The target is acyl carrier protein from Escherichia coli.

Target sequence: STIEERVKKIIGEQLGVKQEEVTNNASFVEDLGADSLDTVELVMALEEEFDTEIPDEEAEKITTVQAAIDYINGHQA

Starting binder: SVEARKRAIEAEAKRLQRPVIDDHREIFKPKLEAAAGDSELILAILFEYRRLLSAARAPIVEEMRRQLREAEQ

Structure prediction before any mutation:
């Protein structure tokens, strides 16, 4: 599957939402019901899936589905 | 099959991480509630959460990585 598909699957699993709700422009907190701890856990789940480390400065910017996809696409191993 | 074995390895790692995550959430929720309205304090608390949870999960993730590598051979 594509990076986008893998990222969206992780987001849905971490936040407990259906894939139909995981649209590219959705905000984790404002649209998908995440609290601030959920967003930290989501970043960590992305690190685990893609075997990467996301610097704190970059992690703070990962607030939407698209931002997560963009980060992973730009930092592929 | 190799794929079924990989899925089982990942599921077990997720299962093992759940109580670690839950324990850390219970510690950090009241800290965040007490910090409401103070964005700099909230960021510091979230930074601490990430660091502590990452350290607590590390042995589980490392073992999962080892098992996944073994399953690919």
């Amino acid at each position: 599957s594509t990076i986008e598909e893998r990222v969206k699957k992780i987001i849905g699993e971490q936040l407990g939402v259906k894939q139909e709700e995981v649209t590219n422009n959705a905000s984790f907190v404002e649209d998908l019901g995440a609290d601030s701890l959920d967003t930290v856990e989501l970043v960590m789940a992305l690190e685990e899936e893609f075997d990467t480390e996301i610097p704190d400065e970059e992690a703070e910017k990962i607030t939407t589905v698209q931002a997560a996809i963009d980060y992973i696409n730009g930092h592929q191993a | 099959s190799v794929e079924a074995r990989k899925r089982a390895i990942e599921a077990e790692a997720k299962r093992l991480q759940r109580p670690v995550i839950d324990d850390h959430r219970e510690i950090f929720k009241p800290k965040l509630e007490a910090a409401a309205g103070d964005s700099e304090l909230i960021l510091a608390i979230l930074f601490e959460y990430r660091r502590l949870l990452s350290a607590a999960r590390a042995p589980i993730v490392e073992e999962m990585r080892r098992q996944l590598r073994e399953a690919e051979q």

All structures and outcomes described here are computed predictions, and none has been measured in an experiment.

The first mutant carries Arg25→Lys in the binder's first helix, where the arginine forms salt bridges with target Asp35, Asp38 and Glu41 and rests against Leu37. The modelled interaction gets weaker, so the starting design remains the reference, the best design so far. Lysine keeps most of these contacts but loses target Asp35. Its single amino group probably cannot span the acidic cluster as arginine's broad guanidinium group does.

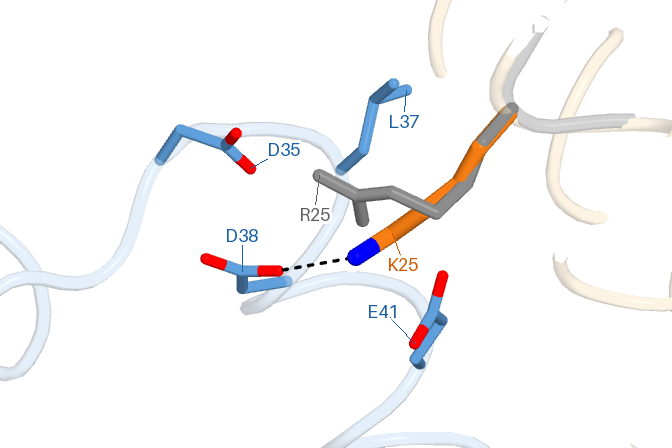
Arg25→Lys, with the old side chain in gray, the new one in orange and target Asp35, Leu37, Asp38 and Glu41 in blue. Only one of the repeated predictions is pictured each time, with dashes for its possible hydrogen bonds; the text goes by what most predictions agree on, which may be fewer bonds.

Arg25→Trp puts an aromatic ring in place of the same salt-bridging arginine. This is predicted to be severely damaging. No reliable bound arrangement emerges, so new contacts cannot be described, but a bulky, uncharged ring plausibly suits the target's clustered carboxylates poorly.

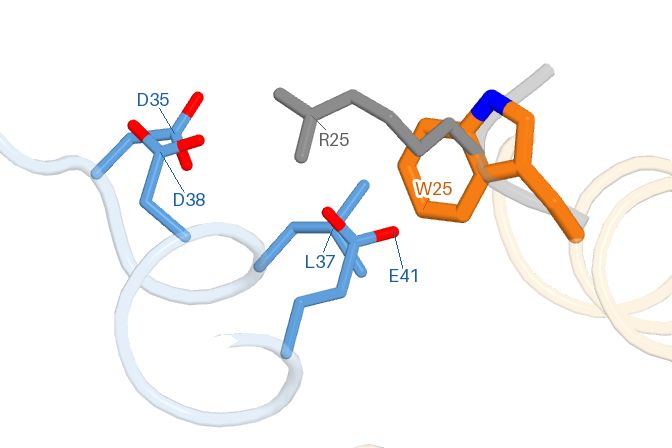
Arg25→Trp beside target Asp35, Leu37, Asp38 and Glu41.

The next mutant combines Gln17→Lys, Leu32→Thr, Arg50→Gln and Val61→Glu. In the reference, Gln17 hydrogen-bonds to target Glu48, which Val61 grazes, and Leu32 lies against target Leu37. Arg50, in the second helix, touches the target's Val40 and Met44, pairs with its Glu47 and Asp56, and hydrogen-bonds to its Ile54 backbone.

Together the replacements weaken the modelled interaction. Lys17 gains a salt bridge to target Glu48 and Thr32 still meets target Leu37, but Gln50 keeps only target Val40, and Glu61 brings a negative charge close to target Glu48. Repulsion and lost contacts may both contribute, though no replacement can be singled out.

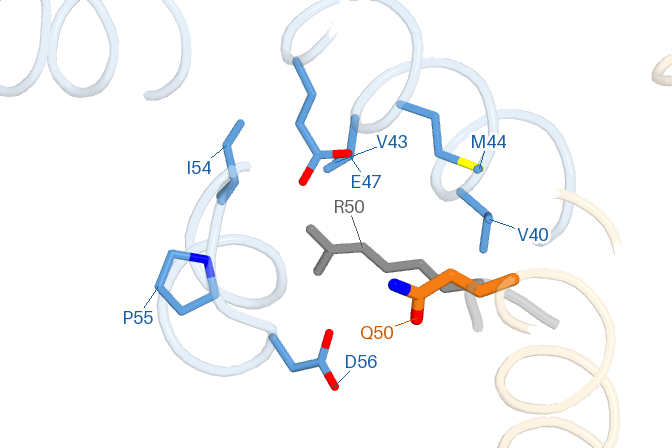
Arg50→Gln with target residues including Val40, Met44, Glu47, Ile54 and Asp56.

Tyr49→Ile changes a second-helix residue that covers target Leu37, Val40 and Glu41 and hydrogen-bonds to that glutamate. The replacement is predicted to be damaging. Of those partners, isoleucine reaches only Leu37, and binder Phe28 loses its own contact with that leucine. Although some contacts appear elsewhere, the site seems to favor tyrosine's wide ring and polar tip.

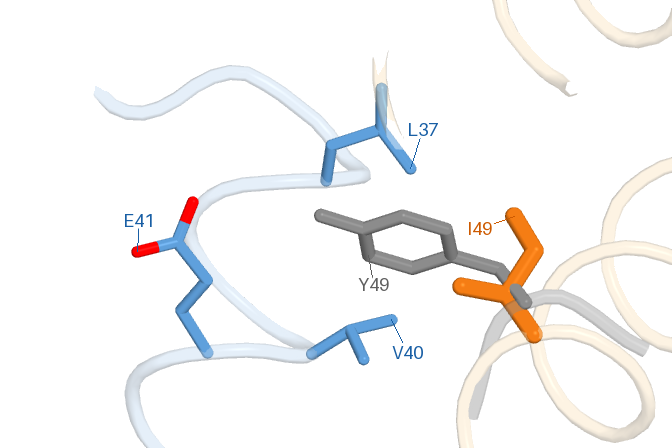
Tyr49→Ile facing target Leu37, Val40 and Glu41.

In a binder loop, Asp38→Ala removes a charge that has no lasting contact with the target. It is predicted to be tolerated, with no gain, and is not kept. Alanine also stays clear of the target, which probably explains the result, even though a few contacts shift elsewhere.

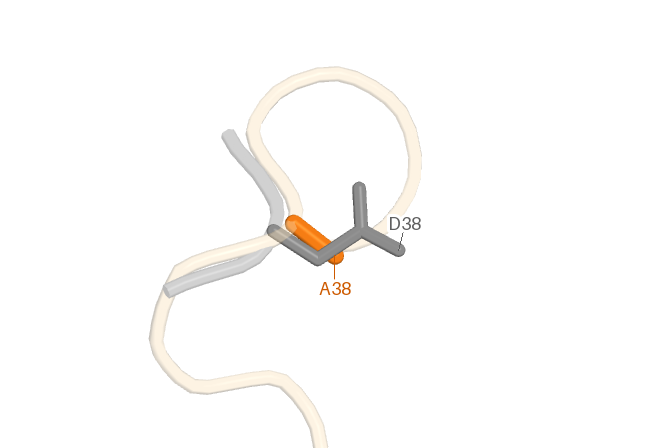
Binder Asp38→Ala, with no target residue near enough to draw.

Arg50→Lys alters the binder arginine that reaches target Val40, Met44, Glu47, Ile54 and Asp56. The modelled interaction gets slightly stronger, and this mutant becomes the reference. Lysine retains the packing on target Val40 and Met44 and the salt bridge to Glu47, but gives up Asp56 and the Ile54 backbone. Binder Gln17 also loses its hydrogen bond to target Glu48. Arginine's extra polar contacts appear dispensable here, though the contacts do not explain the small gain.

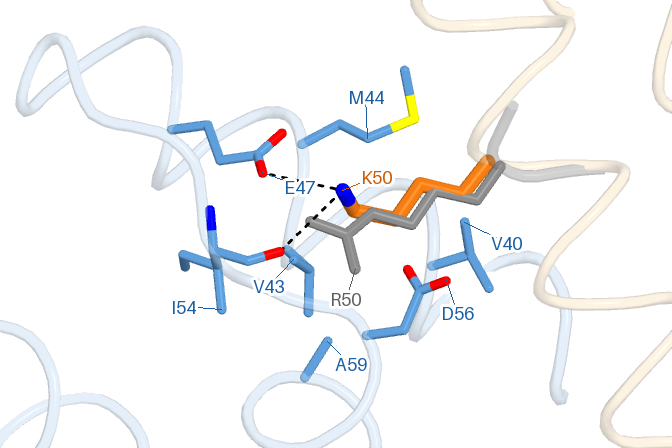
Arg50→Lys among target residues including Val40, Met44, Glu47, Ile54 and Asp56.

Further along the second helix, Arg57→Leu replaces a residue that leans on target Met44, hydrogen-bonds to its backbone and forms a salt bridge with target Glu48. The change is predicted to be advantageous and joins Lys50 in the reference. Yet leucine only brushes target Met44, and binder Ile21 loses its packing against target Glu41. The contacts offer no clear reason. One possibility is that the arginine's polar bonds did not repay the cost of immobilizing it and stripping away its water.

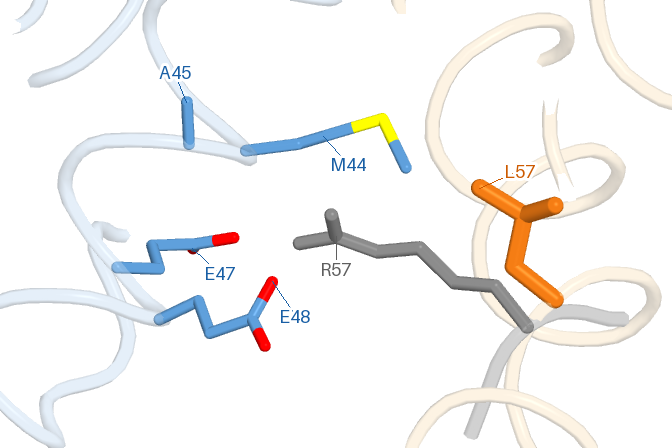
Arg57→Leu near target Met44, Ala45, Glu47 and Glu48.

Arg25→Val revisits the binder arginine that still bridges target Asp35, Asp38 and Glu41. Against the updated reference, the modelled interaction gets weaker. Valine touches target Leu37 but makes no salt bridges. Taken with lysine and tryptophan, it suggests that both arginine's charge and its shape matter here.

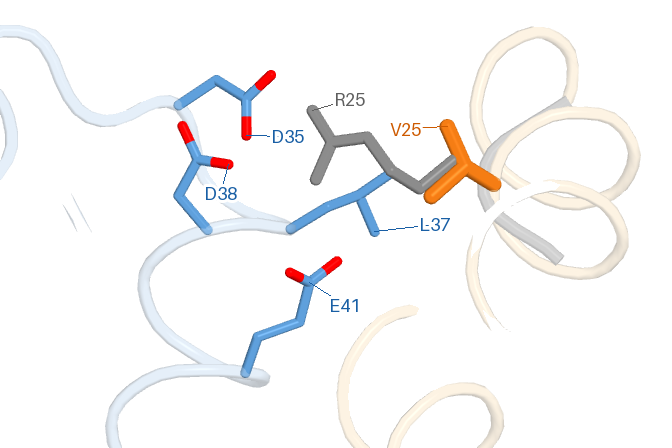
Arg25→Val beside target Asp35, Leu37, Asp38 and Glu41.

Ile21→Asn, Leu32→Val, Leu53→Ile and Arg65→Ala come together in one mutant. Beforehand, the two leucines sit against target Leu37 and Met44 respectively, Ile21 skims target Glu41, and Arg65 lightly touches target Glu48 and Asp51. The combination is predicted to be highly damaging.

The first three positions keep similar contacts, while Ala65 has no stable partner. Binder Lys50 trades target Met44 and Glu47 for Asp56, which binder Phe47 no longer touches. Asparagine and the beta-branched valine and isoleucine generally favor helices less than the residues they replace, so the helices may be disturbed, but the cause is not isolated.

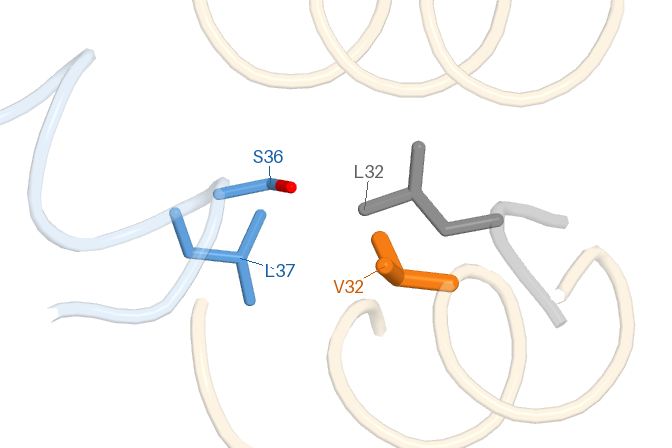
Leu32→Val next to target Ser36 and Leu37.

Ile42→Thr affects a second-helix position with no persistent target contact. The modelled interaction is essentially unchanged, and the reference keeps isoleucine. Threonine finds no partner either, so this position probably has little direct role at the interface.

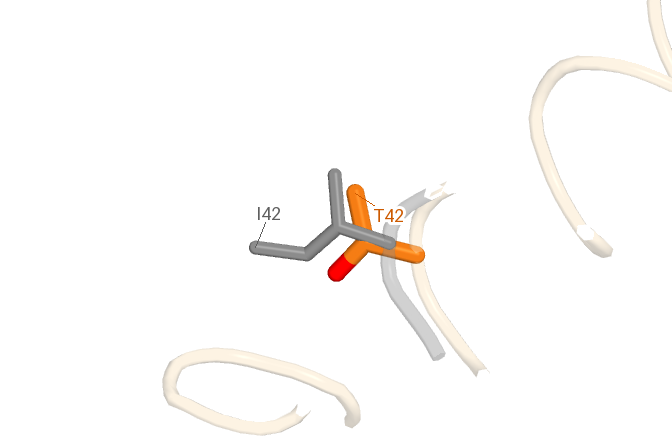
Ile42→Thr, with no target residue close enough to show.

Arg65→Tyr exchanges the binder arginine that lightly touches target Glu48 and Asp51. The replacement is predicted to be tolerated, performing about like the reference, and is not carried forward. Tyrosine lies against target Glu48 and hydrogen-bonds to it, perhaps just making up for the loss of a positive charge near acidic residues.

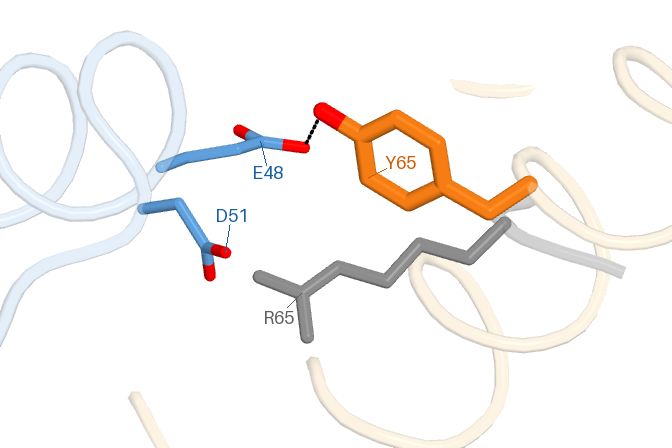
Arg65→Tyr with target Glu48 and Asp51.

Another mutant carries Ile21→His, Leu32→Glu, Leu46→Tyr and Tyr49→His. In the reference, Ile21 skims target Glu41, Leu32 meets target Leu37, Leu46 rests on target Ser36 and Val40, and Tyr49 spans target Leu37, Val40 and Glu41. The modelled interaction gets much weaker.

His21 now packs against target Glu41, Glu32 adds a hydrogen bond to target Ser36, Tyr46 lies on target Thr39 and Val40, and His49 loses target Glu41. Added polarity and bulk around the target's hydrophobic Leu37 and Val40 may outweigh the new contacts, although each replacement's share is unknown.

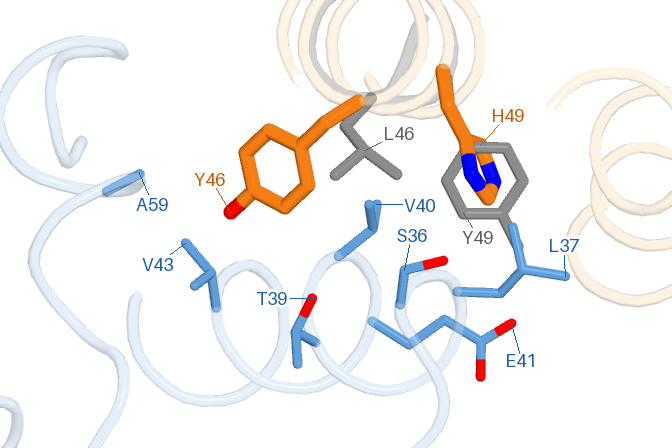
Leu46→Tyr and Tyr49→His with target residues including Ser36, Leu37, Thr39, Val40 and Glu41.

Asp23→Ala, Phe47→Arg, Val61→Ile and Met64→Lys are also made together. Asp23 has no regular target partner, Phe47 rests on target Asp56, and Met64 contacts target Glu48, which Val61 only grazes. This set is predicted to be slightly advantageous and becomes the reference.

Ala23 remains out of contact, while Arg47 keeps target Asp56 and adds a salt bridge to target Glu60. Around target Glu48, binder Ile61 packs, Lys64 forms a salt bridge and Arg65 gains a hydrogen bond to the backbone. Better charge matching with the acidic surface is a plausible reason, but the credit belongs to the set as a whole.

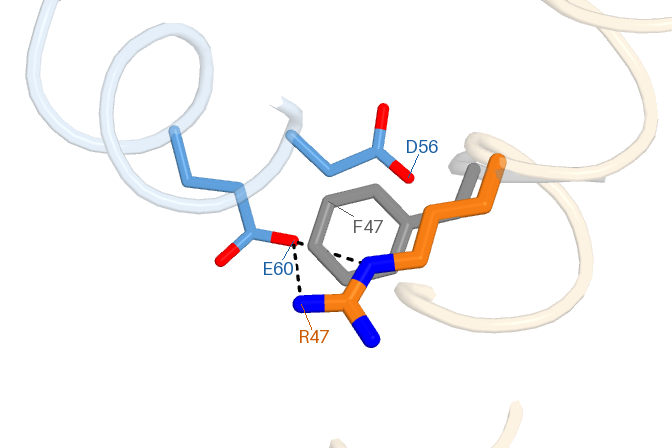
Phe47→Arg facing target Asp56 and Glu60.

Lys50→Asn shortens the binder side chain that touches target Val40 and Met44 and pairs with Glu47. The modelled interaction stays about the same, so lysine is retained. Asparagine contacts only target Val40, suggesting that a salt bridge from this position is not essential in this reference.

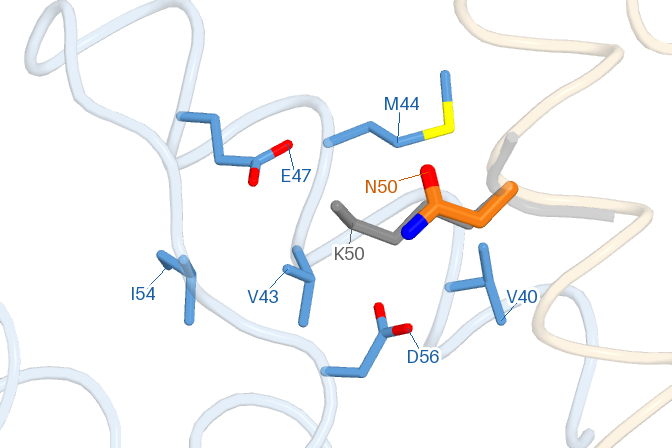
Lys50→Asn with target residues including Val40, Met44 and Glu47.

The best design overall carries Asp23→Ala, Phe47→Arg, Arg50→Lys, Arg57→Leu, Val61→Ile and Met64→Lys. Its modelled interaction is much stronger than that of the starting binder, and its interface is predicted with confidence.

Final binder: SVEARKRAIEAEAKRLQRPVIDAHREIFKPKLEAAAGDSELILAILREYKRLLSAALAPIIEEKRRQLREAEQ

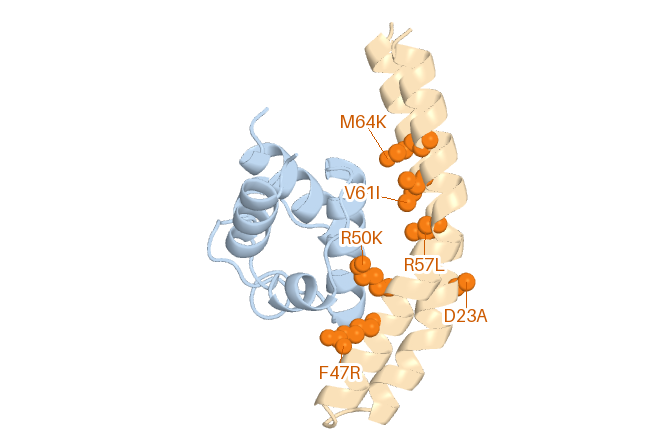
The whole final complex, with the target in pale blue, the binder in pale orange and side chains that differ from the start as orange spheres.

For this target, the predictions favor a binder that covers the hydrophobic Leu37, Val40 and Met44 and meets the surrounding acids with well-placed positive charges. The clearest preferences are for arginine at binder position 25, spanning target Asp35, Asp38 and Glu41, and tyrosine at 49, combining broad packing with a hydrogen bond. Binder Phe28, Leu32, Leu46 and Leu53 complete the nonpolar face, though none is tested alone.

Binder Arg47, Ile61 and Lys64 are modestly favored as part of a group, facing target Glu60 and Glu48. Not every salt bridge helps, however: leucine is preferred over arginine at binder position 57, and at 50 lysine slightly outdoes arginine while asparagine does about as well as lysine. The predictions argue against replacing binder Arg25 or Tyr49. Less certainly, since the evidence comes from combined replacements, they also disfavor a negative charge beside target Glu48 and polar or beta-branched substitutes for the leucines of the binder's nonpolar face.